Recognition of a strand surface on a Caldisphaera DUF4911 protein

A surface built from β-strands offers a helical partner little enclosure, so nonpolar side chains must be covered by fit alone, while any polar group buried with them needs a partner. The DUF4911 domain-containing protein from Caldisphaera poses this problem with aromatic, aliphatic and charged residues set side by side on its strands and loops. The binder considered here is a helical miniprotein of 74 residues. All structures and binding outcomes are computer predictions, and none has been measured.

Target sequence: MQHKKLYRIYFTEFNDENFENIVKILKDKYNSQVNVIKSNVIDEFRAIELYLDSDSYLGEIKNLITSLTSSQYVRVDFIDTTR

Starting binder sequence: SVLEMVRRFAEKYNLSEEEVAELFYFIAMAANVSVDELLSGGASEEEVRDAARFTIDNYASILERREREREAAQ

In silico complex, binder last:
């Protein structure tokens, strides 16, 4: 673990194709592992995990996701892995 | 309390046990705690409340859109 920081990204996205495009954009932009946490009940509530090399990406990721989804409900957290 | 927030939401939208369990799971994840910590009150009340509000608002938005689509199909 070379000081990787876990980000969790939550947003509402109604269109499956747009969601897959967002995942692809994240993979391409950050060249990093992207994990999808799928809801079994309310799948329009999307959750993604992303590992990056610093804690400075919160605003950038939030702005990116907000620009790509039709919903105003976007949350991006940096997760302290020591919890 | 987050338990009361979820209870009121579940009653309003007639959520199943499965939907309630998933709601707690995503609240716990957004608050960076386990579901056990969430239910026991061991997590920071402020962070848990913020995570719950966000998650519930998203669920409400989705459920309300589903209802509008169902009515439009009549």
């Amino acid at each position: 673990m070379q000081h990787k920081k876990l980000y969790r990204i939550y947003f509402t996205e109604f269109n499956d194709e747009n969601f897959e495009n967002i995942v692809k954009i994240l993979k391409d932009k950050y060249n990093s592992q992207v994990n999808v946490i799928k809801s079994n009940v309310i799948d329009e509530f999307r959750a993604i995990e992303l590992y990056l090399d610093s804690d400075s990406y919160l605003g950038e990721i939030k702005n990116l996701i907000t620009s790509l989804t039709s919903s105003q409900y976007v949350r991006v957290d940096f997760i302290d892995t020591t919890r | 309390s987050v338990l009361e927030m979820v209870r009121r939401f579940a009653e309003k939208y007639n959520l199943s046990e499965e939907e309630v369990a998933e709601l707690f799971y995503f609240i716990a994840m957004a608050a960076n705690v386990s579901v056990d910590e969430l239910l026991s009150g061991g997590a920071s009340e402020e962070e848990v409340r913020d995570a719950a509000r966000f998650t519930i608002d998203n669920y409400a938005s989705i459920l309300e859109r589903r209802e509008r689509e169902r009515e439009a199909a009549q």

The binder meets the target mainly through its second and fourth helices. Each variant is made from, and compared with, the best design so far, called the parent. Mutated residues always belong to the binder, and the residues they touch to the target.

The variant p.Ala30Val/p.Ile62Tyr alters an alanine resting on the target's Tyr10 and an isoleucine lying among Thr12, Phe14, Ile42, Glu44 and Phe45. It is predicted to bind less tightly than the parent. No reliable pose emerges, so crowding by either larger side chain is only a conjecture.

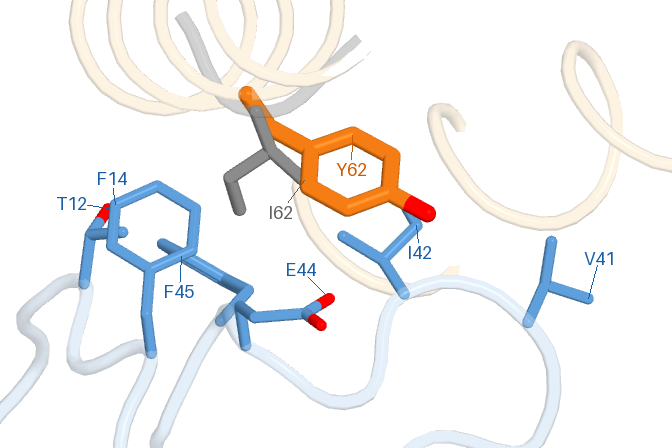
The site of p.Ile62Tyr, with the old side chain gray, the new one orange, and target residues including Thr12, Phe14, Ile42 and Phe45 blue. In every panel, a dashed line is a polar contact in that particular model; only those that persist from model to model count as bonds in the text.

In p.Tyr25Trp/p.Phe54Ile, the original tyrosine only grazes Ile37, whereas the phenylalanine spans Tyr10, Phe45, Tyr73, Val74 and Arg75. By the model's reckoning, this is a far weaker binder. Its placement is uncertain, but isoleucine plausibly cannot cover what the flat ring does.

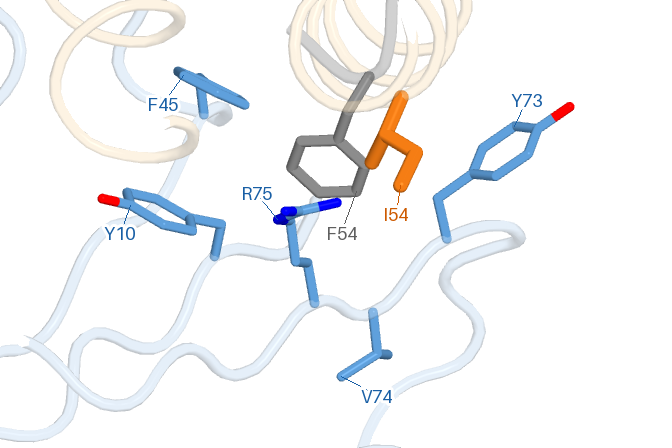
The p.Phe54Ile mutation with the target's Tyr10, Phe45, Tyr73, Val74 and Arg75.

With p.Phe26Ala/p.Arg66Trp, the binder gives up a ring lying against Ile37, Ser39 and Phe45, and a salt bridge to Glu44. It is expected to bind far worse. The complex is not modelled with confidence, and either loss could be responsible.

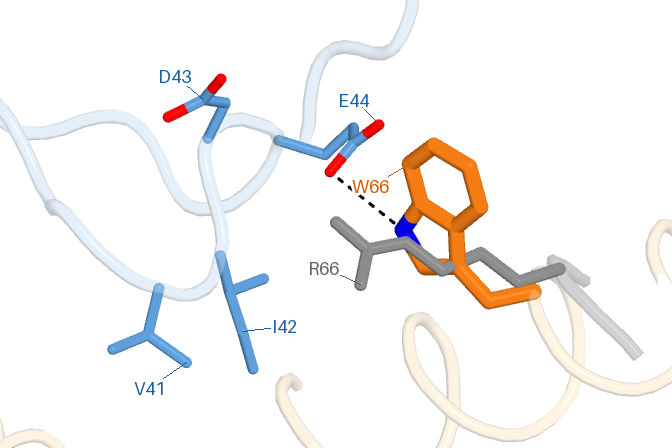
The p.Arg66Trp mutation beside target residues Val41 to Glu44.

The pair p.Phe54Met/p.Arg66Ile replaces the ring in the Tyr10, Phe45 and Tyr73 cluster along with the partner of Glu44. Predicted affinity turns out much lower, again without a dependable pose. Nonpolar character alone may be insufficient at either position.

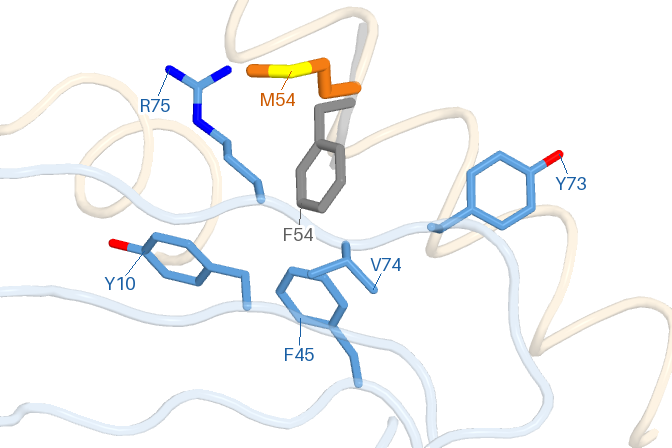
The p.Phe54Met mutation, superposed on the parent's pose, with the target's Tyr10, Phe45, Tyr73 and Arg75.

The variant p.Asn32Asp/p.Phe54Lys/p.Leu63Met/p.Arg65Phe changes residues that touch Ile79, the aromatic cluster, Ile42 and Phe14, respectively. It should bind far less tightly, according to the model, which settles on no clear arrangement. Lysine among aromatics and near the target's Arg75 is a reasonable suspect, though it is not tested alone.

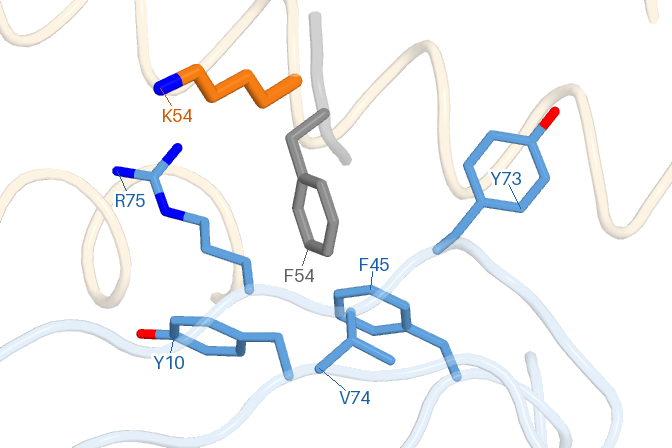
The p.Phe54Lys mutation among the target's Tyr10, Phe45, Tyr73 and Arg75.

In p.Met29Leu/p.Tyr59His, the methionine lies against Arg8, Tyr10 and Ile37, hydrogen bonding to the first two through its backbone, while the tyrosine touches Ile42 and Phe45. The model rates this a stronger binder, and it becomes the parent. Both new residues keep those contacts, and the binder's Tyr25 now settles against Ile37. Leucine may fill the site with less flexibility to lose, but the contacts do little to explain the gain.

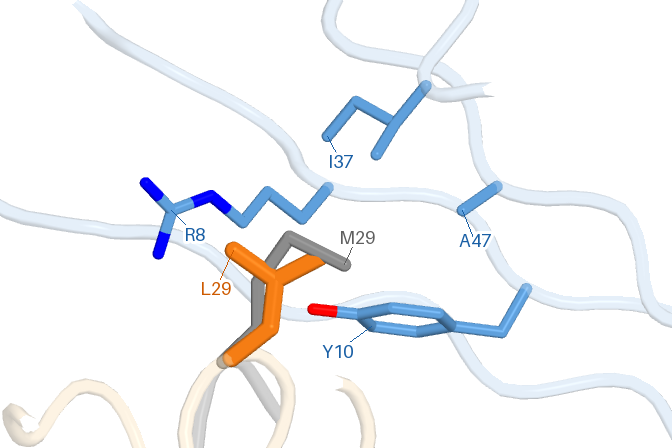
The p.Met29Leu mutation with the target's Arg8, Tyr10, Ile37 and Ala47.

The pair p.Thr55Val/p.Asn58Ala concerns two polar residues adjoining Phe45, the asparagine also touching Tyr73 and hydrogen bonding to Thr12. Given these mutations, the binder is expected to bind far better, and both are carried forward. Val55 and Ala58 retain the aromatic contacts, although the hydrogen bond disappears and the binder's Leu63 leaves Ile42. Removing polar groups from a nonpolar contact probably saves more in desolvation than that bond supplies.

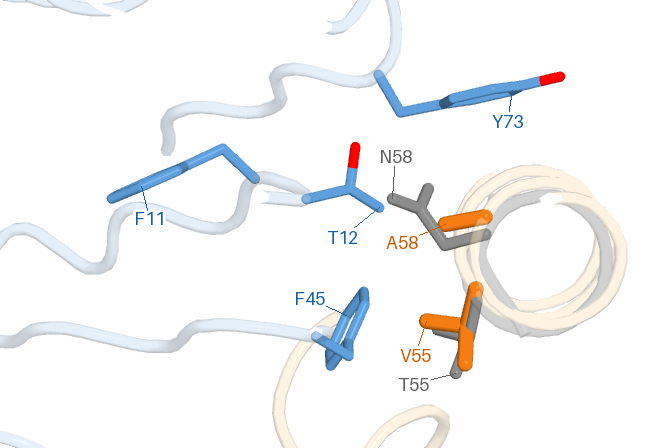
The p.Thr55Val and p.Asn58Ala mutations near the target's Thr12, Phe45 and Tyr73.

The variant p.Glu22Val/p.Phe26Leu/p.Ser61Val/p.Arg66Ser replaces a glutamate hydrogen bonded to Ser39 and the Asn40 backbone, the ring on Ile37, Ser39 and Phe45, a serine beside Tyr73, and an arginine holding Glu44 and the Val41 backbone. Computed affinity falls steeply. Val61 still meets Tyr73, but Val22 reaches only Val41, Leu26 only Phe45, and Ser66 nothing consistently. The binder appears to lose its polar grip on the target's loop along with some nonpolar cover.

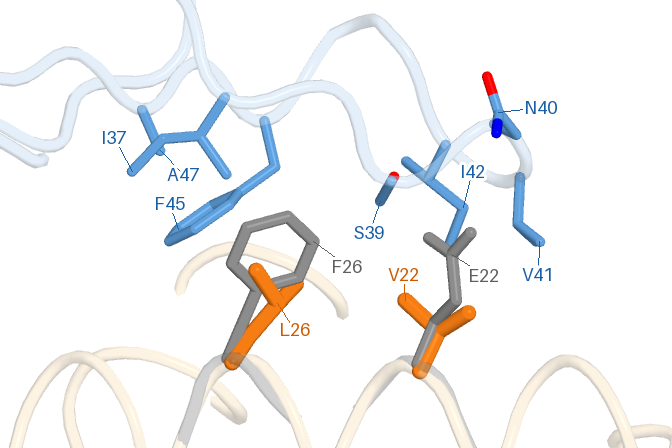
The p.Glu22Val and p.Phe26Leu mutations with the target's Ile37, Ser39, Asn40, Val41 and Phe45.

In p.Glu19His/p.Glu22Asp, both original glutamates touch Val41, and the second bonds to Ser39 and Asn40. The variant is predicted to bind about as well as the parent, which is retained. Asp22 keeps the Ser39 bond but loses Asn40, while His19 touches Ile42 as well as Val41. A shorter carboxylate may suffice, or the two effects may cancel.

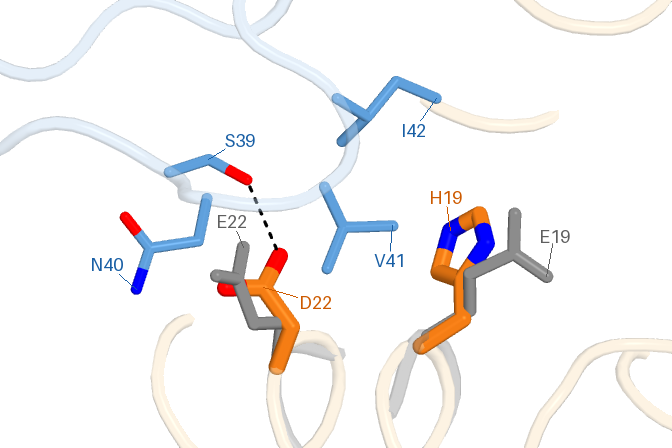
The p.Glu19His and p.Glu22Asp mutations beside target residues Ser39 to Ile42.

The variant p.Glu22Ile/p.Leu29Asp/p.Asp50Asn/p.Arg66Trp changes both polar anchors to the loop, the leucine on Arg8, Tyr10 and Ile37, and an aspartate at the fringe of Arg75. By the model's reckoning, it is a weaker binder. Asp29 gains a salt bridge to Arg8 but abandons Tyr10 and Ile37, and Ile22 makes no hydrogen bonds. Trp66 bonds to Glu44 without a charge, and Asn50 stays peripheral. The new ion pair apparently cannot repay these losses.

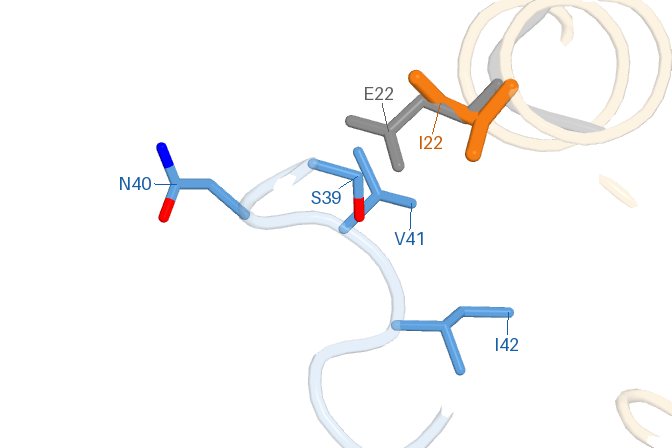
The p.Glu22Ile mutation beside the target's Ser39, Asn40, Val41 and Ile42.

In p.Glu18Ile/p.Asn32Leu/p.Ala51Gln/p.Ser61Leu, the original residues touch Val41, Ile79, Arg75 (faintly) and Tyr73, respectively. With these mutations, the binder is predicted to bind worse. Ile18 nearly loses Val41 and Leu32 keeps Ile79, while Gln51 meets Arg75 more fully and Leu61 extends to Thr12 and Phe14. Contact broadens overall, so it offers no clear explanation for the decline.

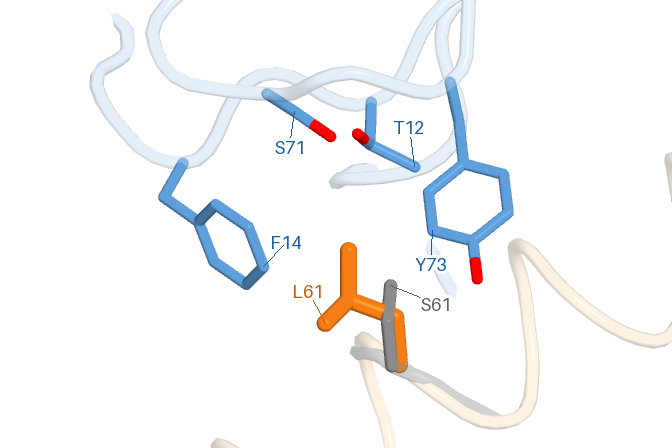
The p.Ser61Leu mutation with the target's Thr12, Phe14, Ser71 and Tyr73.

The variant p.Tyr25Phe/p.Asp50Glu/p.Asp57Met/p.His59Phe alters a tyrosine on Ile37, an aspartate grazing Arg75, another against Tyr73, and the histidine on Ile42 and Phe45. Predicted affinity turns out higher, and this becomes the parent. Each new residue keeps the same partners, and the binder's Glu22 adds a bond to the Val41 backbone. Phe25, Met57 and Phe59 probably suit their nonpolar neighbours better, though no single mutation can be credited.

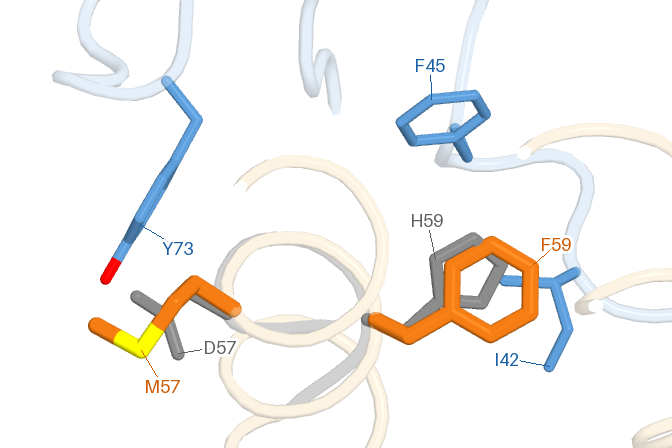
The p.Asp57Met and p.His59Phe mutations with the target's Ile42, Phe45 and Tyr73.

The pair p.Leu29Pro/p.Arg66Lys replaces the leucine engaging Arg8, Tyr10 and Ile37 and the arginine bonded to Val41 and Glu44. The variant is expected to bind far less tightly. Lys66 preserves the salt bridge but not the bond to Val41. Pro29 touches only Arg8, and the backbone bonds from binder positions 29 and 30 vanish, suggesting that proline distorts this part of the helix.

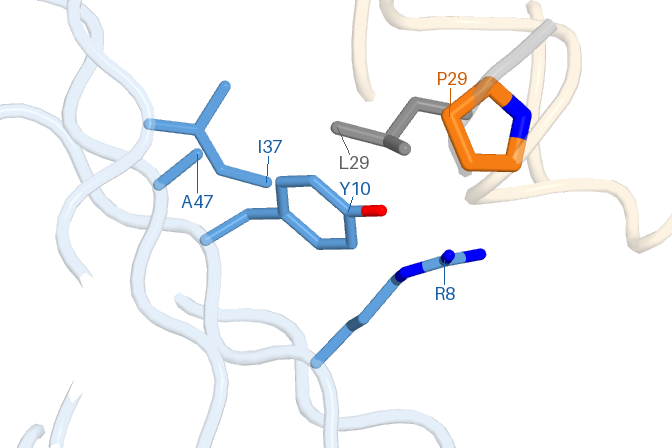
The p.Leu29Pro mutation with the target's Arg8, Tyr10, Ile37 and Ala47.

In p.Ala30Trp/p.Arg66Trp, the alanine touches Tyr10 and bonds to it through the backbone, while the arginine holds Val41 and Glu44. The model finds a much weaker binder. Trp30 meets Tyr10 and Arg75 but loses the backbone bond, and Trp66 meets Ile42 and Glu44 without a salt bridge. The binder's Glu18, Glu22 and Phe26 also lose contacts, as though the added bulk displaces their helix.

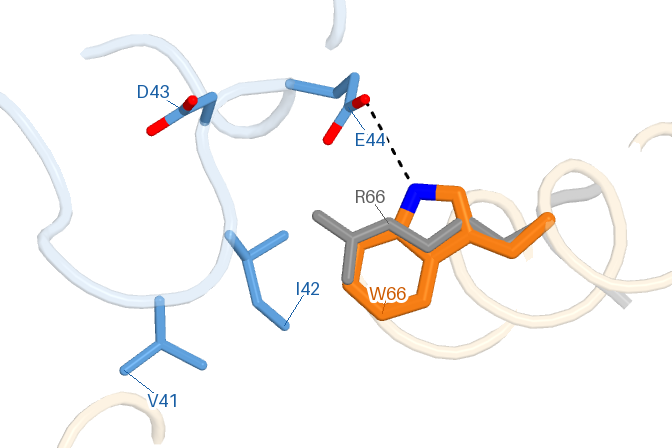
The p.Arg66Trp mutation with the target's Val41, Ile42, Asp43 and Glu44.

The pair p.Ala58Met/p.Phe59Tyr changes the alanine against Phe45 and Tyr73 and the ring against Ile42 and Phe45. Given these mutations, the binder is predicted to bind far worse. Tyr59 keeps its partners and Met58 reaches additionally to Tyr10, Phe11 and Thr12, but the binder's Phe54 loses Phe45 and its Phe26 loses Ala47. Methionine may act as a wedge, although the restored hydroxyl could also contribute.

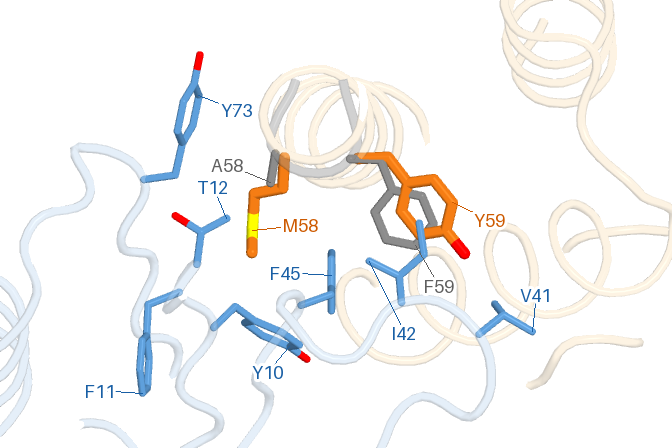
The p.Ala58Met and p.Phe59Tyr mutations with the target's Tyr10, Thr12, Ile42, Phe45 and Tyr73.

In p.Phe26Trp/p.Phe54Leu, the first ring covers Ile37, Ser39, Phe45 and Ala47, and the second spans the aromatic cluster, Val74 and Arg75. Computed affinity is much lower. Trp26 keeps its partners, but Leu54 retains only Arg75, and the binder's Leu29 loses Tyr10. Leucine probably leaves the cluster uncovered, while tryptophan may disturb the neighbouring fit.

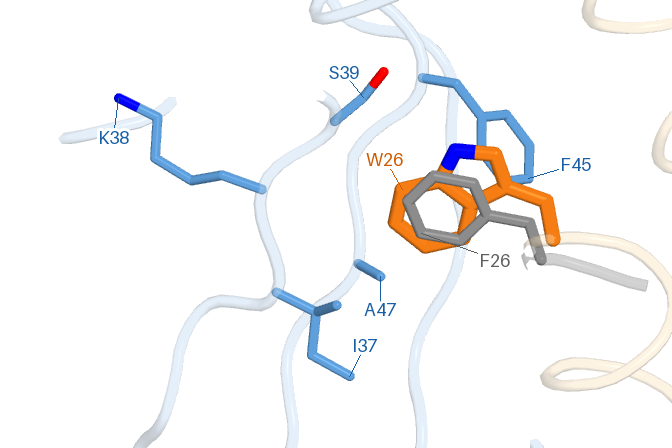
The p.Phe26Trp mutation with the target's Ile37, Ser39, Phe45 and Ala47.

The best design overall is p.Tyr25Phe/p.Met29Leu/p.Asp50Glu/p.Thr55Val/p.Asp57Met/p.Asn58Ala/p.Tyr59Phe. Its interface is modelled with confidence, and it is predicted to bind far better than the starting design.

Final binder sequence: SVLEMVRRFAEKYNLSEEEVAELFFFIALAANVSVDELLSGGASEEEVREAARFVIMAFASILERREREREAAQ

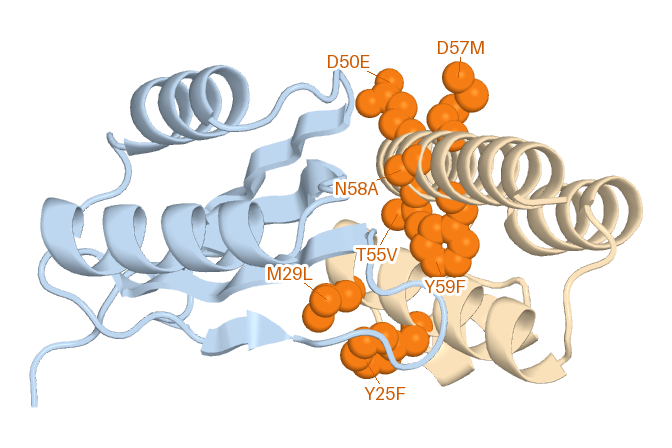
The final complex, with the target pale blue, the binder pale orange, and side chains that differ from the start as orange spheres.

The predictions favor a close nonpolar cover over the target's Tyr10, Ile37, Phe45 and Tyr73. In the binder, phenylalanines at 26 and 54 carry this cover, with leucine at 29 and isoleucine at 62. Around them, the favored side chains are small at 30 and 58 and nonpolar at 25, 55, 57 and 59. The target's loop from Ser39 to Glu44 appears to want polar partners, namely a carboxylate at binder position 22 and arginine at 66. Because mutations are made in groups, each preference remains an inference. The results argue against removing either central ring, placing proline or a charge at 29, and enlarging the two alanines, even where a bigger side chain touches more of the target.